The target was a nucleotidyltransferase domain-containing protein from Archaea, possibly a single domain of it.

Target sequence: MKNYFELLEENKKFFERAFETAEEIATKAGKIFKNCKVYIVGSFAKKTYVLSSDLDILIISNEIPEKMDFEWYYKIVKYLTDDHRVNIHLLNEKRFKKCKKMYSPLIKIK

Starting nanobody, numbered sequentially along the chain like the target: QVQLQESGGGLVQAGGSLRLSCAASGSISDDDVYGWYRQAPGKQREFVAISIREDNLYAGSVKGRFTISRDNAKNTVYLQMNSLEPEDTAVYYCNVDQGKVDYWGQGTQVTVSA

Computed backbone of the complex, before any changes:
Amino acid sequence: MKNYFELLEENKKFFERAFETAEEIATKAGKIFKNCKVYIVGSFAKKTYVLSSDLDILIISNEIPEKMDFEWYYKIVKYLTDDHRVNIHLLNEKRFKKCKKMYSPLIKIK
Amino acid sequence: QVQLQESGGGLVQAGGSLRLSCAASGSISDDDVYGWYRQAPGKQREFVAISIREDNLYAGSVKGRFTISRDNAKNTVYLQMNSLEPEDTAVYYCNVDQGKVDYWGQGTQVTVSA
């Protein structure tokens, strides 16, 4: 079992590496989705995150279906990251236009 | 370091089948992601199939015609391609993705004639 100080250090390193993590995900996403856009969103982008927060990554591509089944979504996320604290949001351009305010501000990665 | 060697490409008539193989050597883990990608002349490289431990993911265009499989004892990944169409004509590349670093084979040509 990890002690309190070890957990704090892991959380600090997680957010210190947020851009590196997002870049790795963006590279993988580019292999699956042609011409995709990738952003950091959520509390990290708003600068309101705490050490226990998740890292939210938004991926936009016209190859993402309007309605996607859970198995497809699960396999995509499993490919993109093995970190349970990273939340992947997949949208096509049409859906993103409708939801853009919800995801703002956006930090562009790709 | 990981080295990849594809084989099994060739010329086949529409409706035919081919099986591609990719032998991997070097520093390889069961957690590595194996995949197949293809590039037709003048087009962007596109995703075909990936194997992630016990799950497989496919591009929509291969519509259950292609099957990726994996032999961990031989460090080899396969792509069984059935019901081939001229649009499947491309150089097929094997990929091993270890997260921060990934490795690509040199490619094997698949040509499907009408």

All structures and binding effects here were computed rather than measured, and they may be mistaken.

The first step, D55S in CDR2, gave a poorer predicted binder than the starting design, which served as the reference. The binder's Asp55 had rested against the target's Lys75 and formed a salt bridge with Lys78. Serine only grazed Lys75, and the binder's Ile52 also lost touch with Lys78. Removing a negative charge beside these lysines was the likely cost.

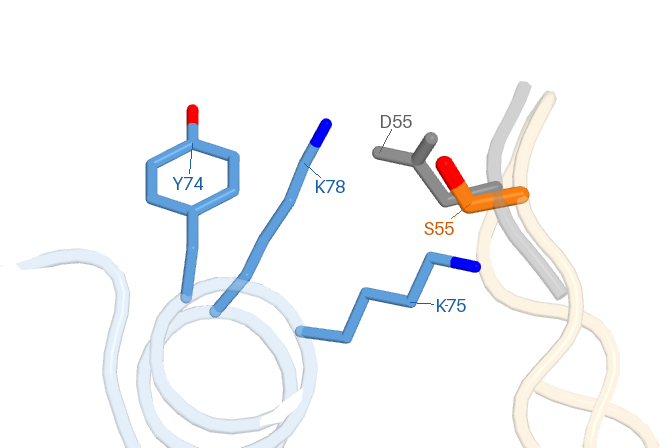
Close-up of D55S, with the old side chain in gray, the new one in orange and the target's Tyr74, Lys75 and Lys78 in blue. Dashes in these pictures mark polar contacts in a single prediction; a bond that most other predictions lack is treated as absent in the text.

With D55E and K100H together, the modelled interface deteriorated. Glu55 kept the charge but merely brushed the target's Lys75 and Lys78, so aspartate's shorter length may have mattered. In CDR3, Lys100 had bridged to the target's Glu20 and lain against Glu24, close to the like-charged Arg17. Histidine made no lasting contact. Either swap could have been responsible.

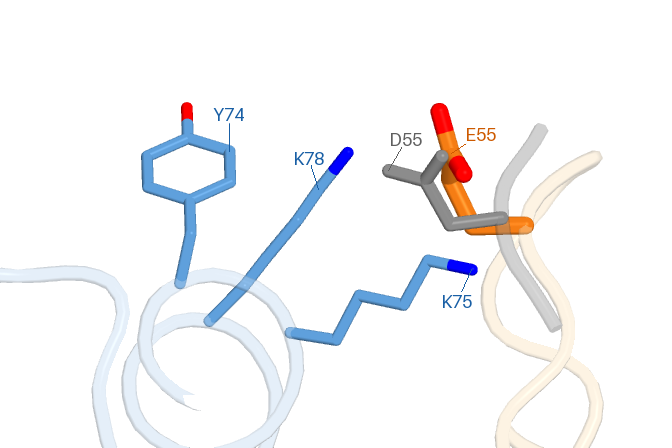
Close-up of D55E with the target's Tyr74, Lys75 and Lys78.

D102E, in CDR3, also produced a poorer predicted binder. Glutamate preserved the salt bridge to the target's Lys31, but the surrounding fit suffered. The binder's Asp97 lost its hydrogen bond to Tyr79, Lys100 came away from Glu24, and Trp104 from Lys31. The extra methylene probably nudged the loop out of place.

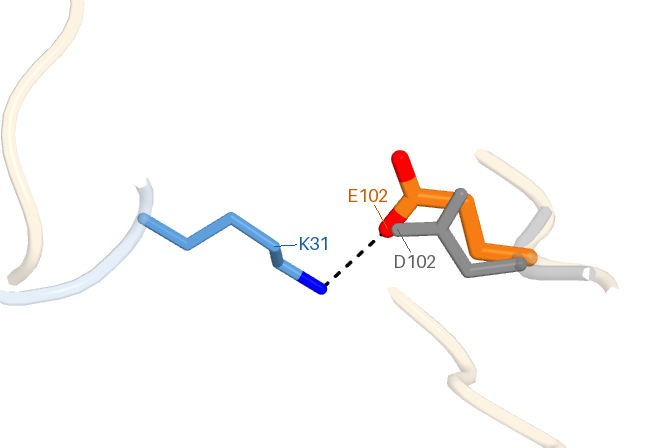
Close-up of D102E with the target's Lys31.

The next step paired V33L in CDR1 with N95A in CDR3, and the modelled interface deteriorated. Leu33 kept valine's contact with the target's Tyr79 and reached Lys31 too, but alanine could not replace Asn95's hydrogen bond to Lys31. The nanobody shifted, breaking framework contacts from Tyr37 to the target's Lys31, Glu46 to Lys34 and Phe47 to Ile32. New contacts formed elsewhere but apparently did not compensate.

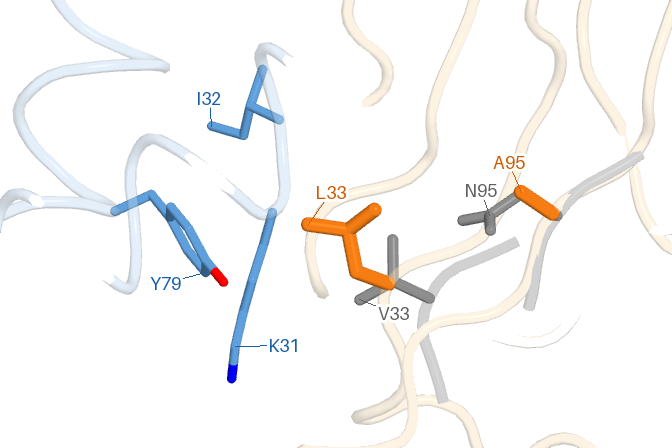
Close-up of V33L and N95A with the target's Lys31, Ile32 and Tyr79, the old binder laid onto the new pose.

K100Q left predicted binding about the same, and the reference stayed. Glutamine gave up the salt bridge to the target's Glu20 but hydrogen-bonded to Glu24, and it no longer held a positive charge near Arg17. These effects may have cancelled out.

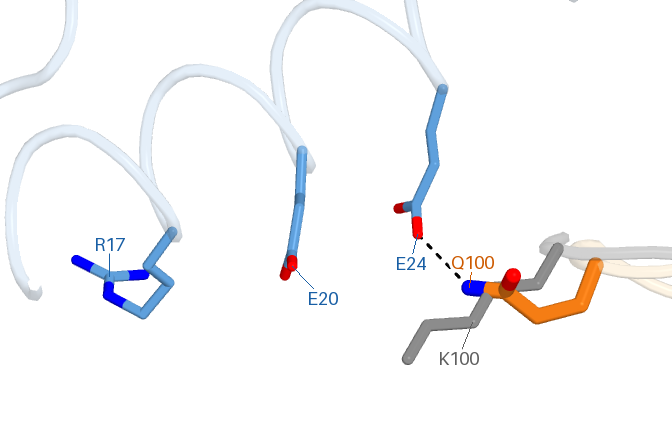
Close-up of K100Q with the target's Arg17, Glu20 and Glu24.

N56E, in CDR2, gave a better predicted binder and became the reference. Both asparagine and glutamate made a backbone hydrogen bond to the target's Lys75, so direct contacts did not explain the gain. One possibility was longer-range attraction between the added negative charge and this lysine-rich face of the target.

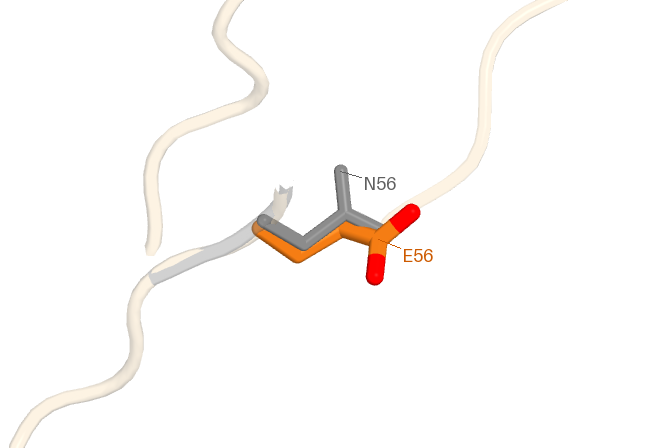
Close-up of N56E, with no target residue near enough to be drawn.

When I52S and K100E were combined, the modelled interface deteriorated sharply. In the reference, Ile52 of CDR2 lay against the target's Lys78 and Tyr79, while Lys100 now bridged to both Glu20 and Glu24. The variant could not be placed reliably on the target. Losing hydrophobic bulk and setting an acid beside the target's glutamates were both plausible causes.

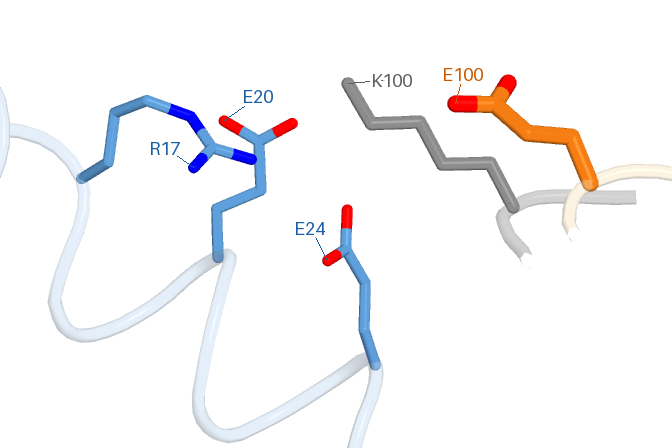
Close-up of K100E with the target's Arg17, Glu20 and Glu24.

I52E with D102W made a far poorer predicted binder, again without a trustworthy binding mode. One swap put a charge where isoleucine had met the target's Tyr79 and Lys78. The other replaced the acid paired with the target's Lys31 with a bulky, neutral ring. Their separate effects could not be told apart.

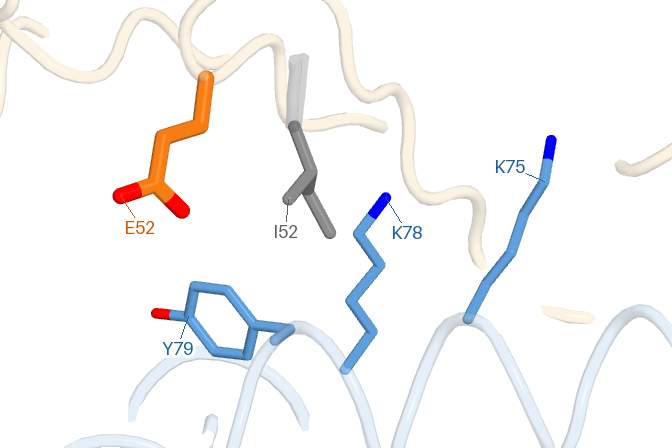
Close-up of I52E with the target's Lys75, Lys78 and Tyr79.

The modelled interface deteriorated with L57I in CDR2 and K100G in CDR3. Ile57 kept leucine's contacts with the target's Lys75 and Ile76 and added Tyr79, but glycine had no side chain to reach Glu20 or Glu24. The binder also lost its hydrogen bonds from Glu56 to Lys75 and Asn95 to Lys31, and Ile52's contact with Lys78, suggesting that both loops had loosened.

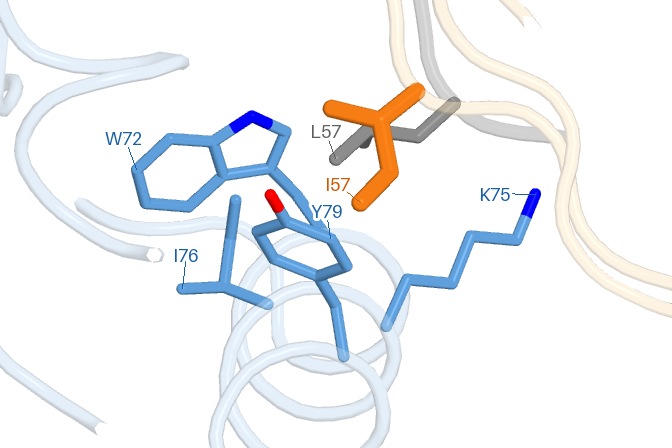
Close-up of L57I with the target's Trp72, Lys75, Ile76 and Tyr79.

Pairing I52T with L57I made little difference to predicted binding, so the reference held. Threonine only skimmed the target's Tyr79, while Ile57 touched it along with Lys75 and Ile76. The binder's Glu54 gained a salt bridge to Lys78, perhaps offsetting the loss of the Val33 and Asp97 contacts with Tyr79 and the Lys100 bridge to Glu20. The binder's Glu46 also drew near the target's like-charged Glu63.

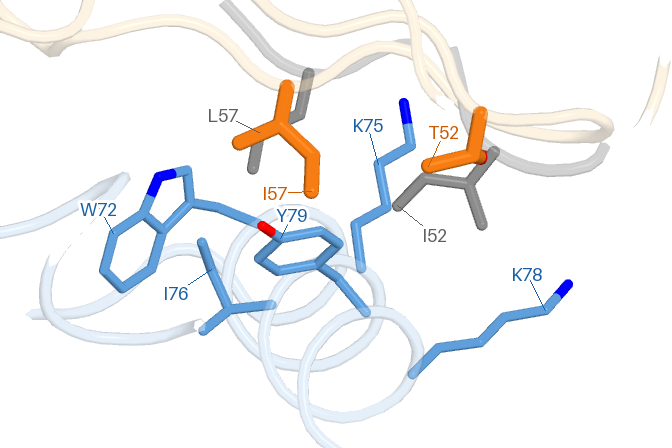
Close-up of L57I and I52T with the target's Trp72, Lys75, Ile76, Lys78 and Tyr79.

E54D, in CDR2, left the modelled interface about as good as before and was not kept. Glu54 had made no consistent contact, whereas aspartate formed a salt bridge with the target's Lys78. The binder's Glu46 also settled against Lys34, and Leu57 against Trp72. The added contacts did not account for the flat result, though exposed salt bridges often contribute little.

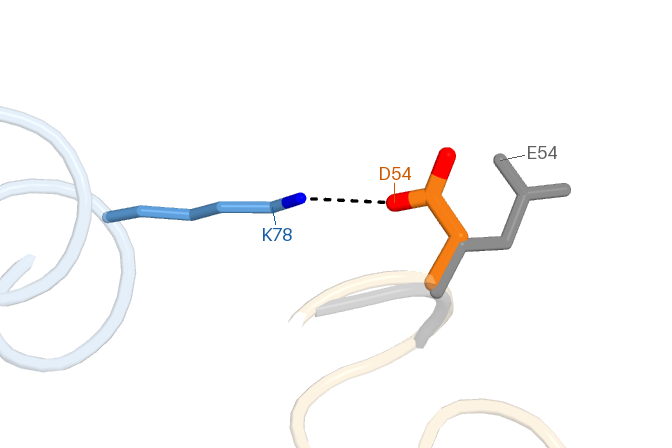
Close-up of E54D with the target's Lys78.

On its own, L57I was a poorer predicted binder. Isoleucine touched the target's Lys75 and Ile76 just as leucine had, but the binder's Asp97 lost its hydrogen bond to Tyr79 and Trp104 left Lys31. Branching closer to the backbone may have altered how the nanobody sat, a cost that the I52T combination had not shown.

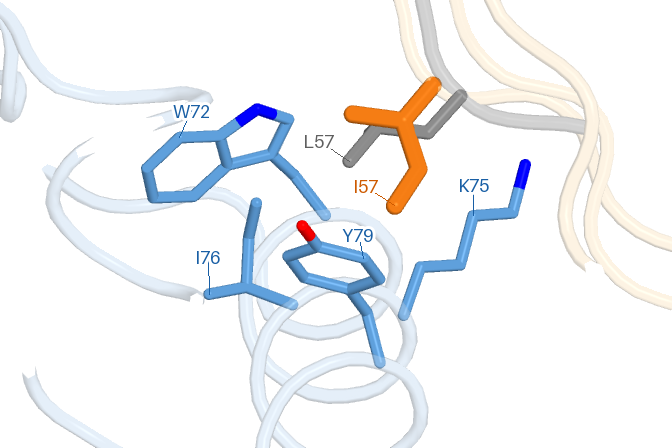
Close-up of L57I with the target's Trp72, Lys75, Ile76 and Tyr79.

N95G caused the modelled interface to deteriorate badly. The hydrogen bond to the target's Lys31 vanished and the nanobody moved, losing the same Tyr37, Glu46 and Phe47 contacts as in the step containing N95A. The binder's Val33 met Lys31 instead, and Tyr37 moved to Lys34 and the backbone of Ile32. The recurring shift suggested that Asn95 held the binder in register.

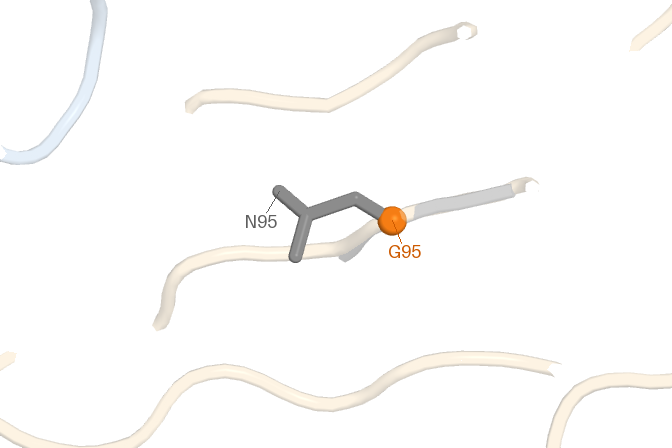
Close-up of N95G, the old binder laid onto the new pose, with no target residue near enough to be drawn.

A step combining I50Y in CDR2 and D97Q in CDR3 yielded a much poorer predicted binder. Ile50 had leaned on the target's Tyr79, and Asp97 had joined a hydrogen bond to that tyrosine with a salt bridge to Lys31. No dependable placement emerged for the variant. The larger ring may have crowded Tyr79, and neutral glutamine could not form the salt bridge, but neither swap was tried alone.

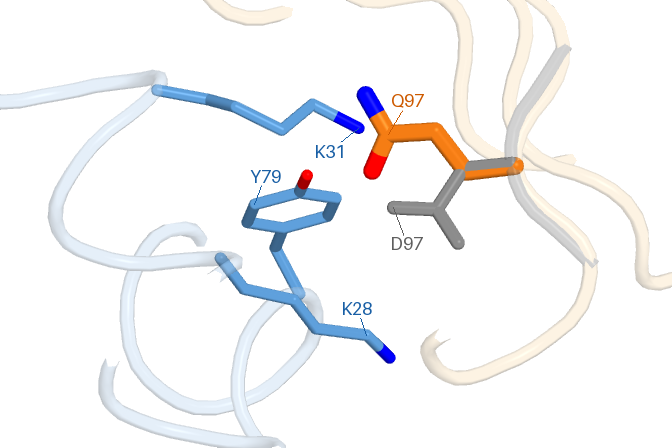
Close-up of D97Q with the target's Lys28, Lys31 and Tyr79, the variant laid onto the earlier design's pose.

With E54D and D97E, the modelled interface improved, and both swaps entered the reference. Asp54 again bridged to the target's Lys78. Glu97 retained aspartate's links to Lys31 and Tyr79, reached Lys28 with a further salt bridge and lay against the tyrosine, although the binder's Leu57 lost Lys75. Since E54D alone had changed little, the longer acid at 97 probably supplied the gain, either by itself or together with Asp54.

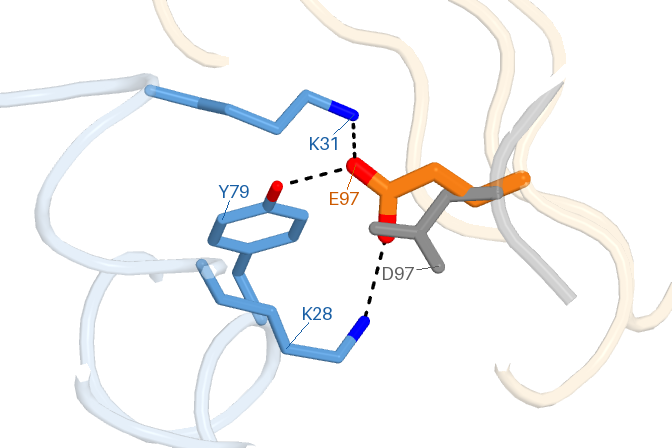
Close-up of D97E with the target's Lys28, Lys31 and Tyr79.

D31N, in the binder's CDR1, had no clear effect on predicted binding and was not adopted. Neither residue engaged the target consistently. The binder's Arg53 came close to the target's Lys78, a like-charge pairing with no evident cost.

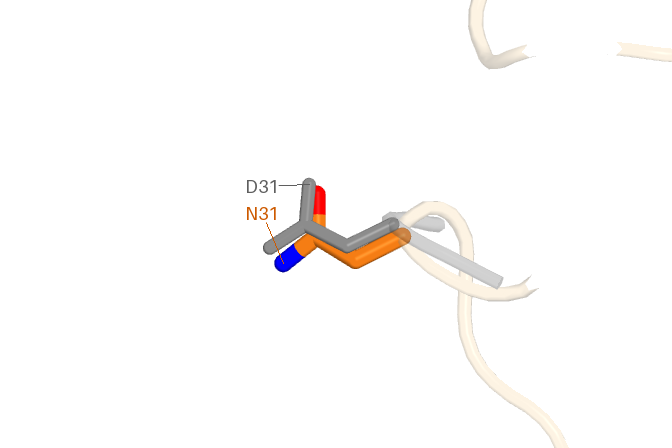
Close-up of D31N, with no target residue near enough to be drawn.

After Y34M, also in CDR1, the modelled interface was essentially unchanged, and the reference remained. Both tyrosine and methionine stayed clear of the target, which probably explained why the ring was dispensable.

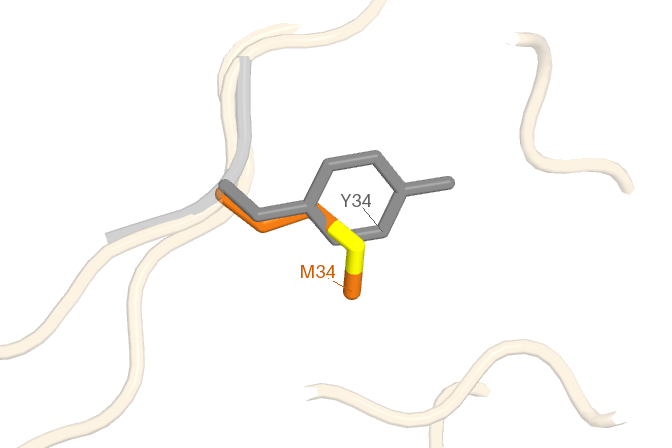
Close-up of Y34M, with no target residue near enough to be drawn.

Q98K, in CDR3, was neither a better nor a poorer predicted binder and was left out. Although it sat next to the binder's Glu97, position 98 made no persistent contact as either residue, so the new charge was presumably too remote to matter.

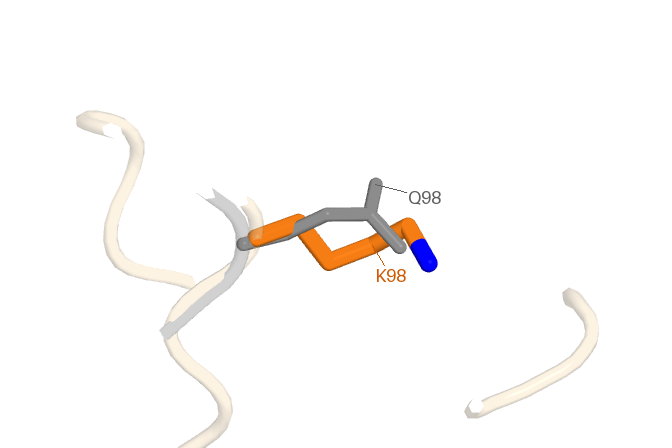
Close-up of Q98K, with no target residue near enough to be drawn.

The best design overall carried E54D, N56E and D97E. It was a far better predicted binder than the starting nanobody, with a confidently modelled interface.

Final sequence: QVQLQESGGGLVQAGGSLRLSCAASGSISDDDVYGWYRQAPGKQREFVAISIRDDELYAGSVKGRFTISRDNAKNTVYLQMNSLEPEDTAVYYCNVEQGKVDYWGQGTQVTVSA

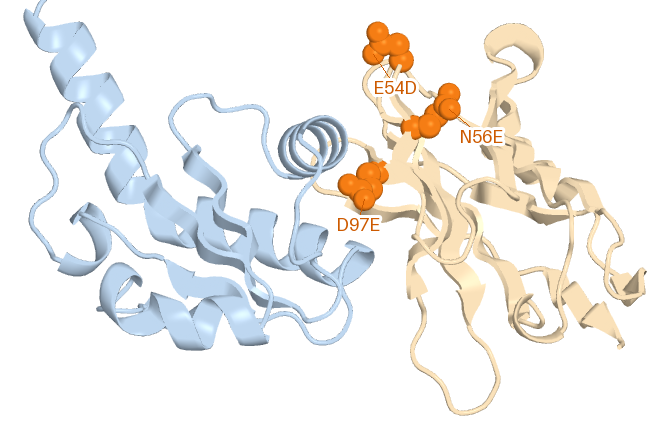
The whole final complex, with the target in pale blue, the binder in pale orange and the side chains that differ from the start as orange spheres.

Overall, the predictions favored a binder that met the target's helical lysines with acids of suitable length. The target's Lys31 was central, held by the binder's Asn95, Glu97 and Asp102 and flanked by the framework's Tyr37 and Trp104. Glutamate suited position 97, where it also reached Lys28 and Tyr79, whereas the shorter aspartate suited 102 and probably 55. In CDR2, Asp54 and Asp55 paired with the target's Lys78, and glutamate was preferred to asparagine at 56.

Hydrophobic contacts came from the binder's Val33, Ile50 and Ile52 around the target's Tyr79, Leu57 on Ile76 and Phe47 on Ile32. At the edges, the binder's Gln44 and Glu46 met Asn35 and Lys34. Position 100 faced the target's Glu20 and Glu24 and accepted lysine or glutamine, while binder positions 31, 34 and 98 tolerated the swaps tried.

The predictions argued against removing the side chain of Asn95, shrinking Asp55 to serine, lengthening Asp102 or changing Leu57 alone to isoleucine. With less certainty, because these swaps came in pairs, they also disfavored tyrosine at 50, serine or glutamate at 52, a neutral residue at 97 or 102, and an acid at 100.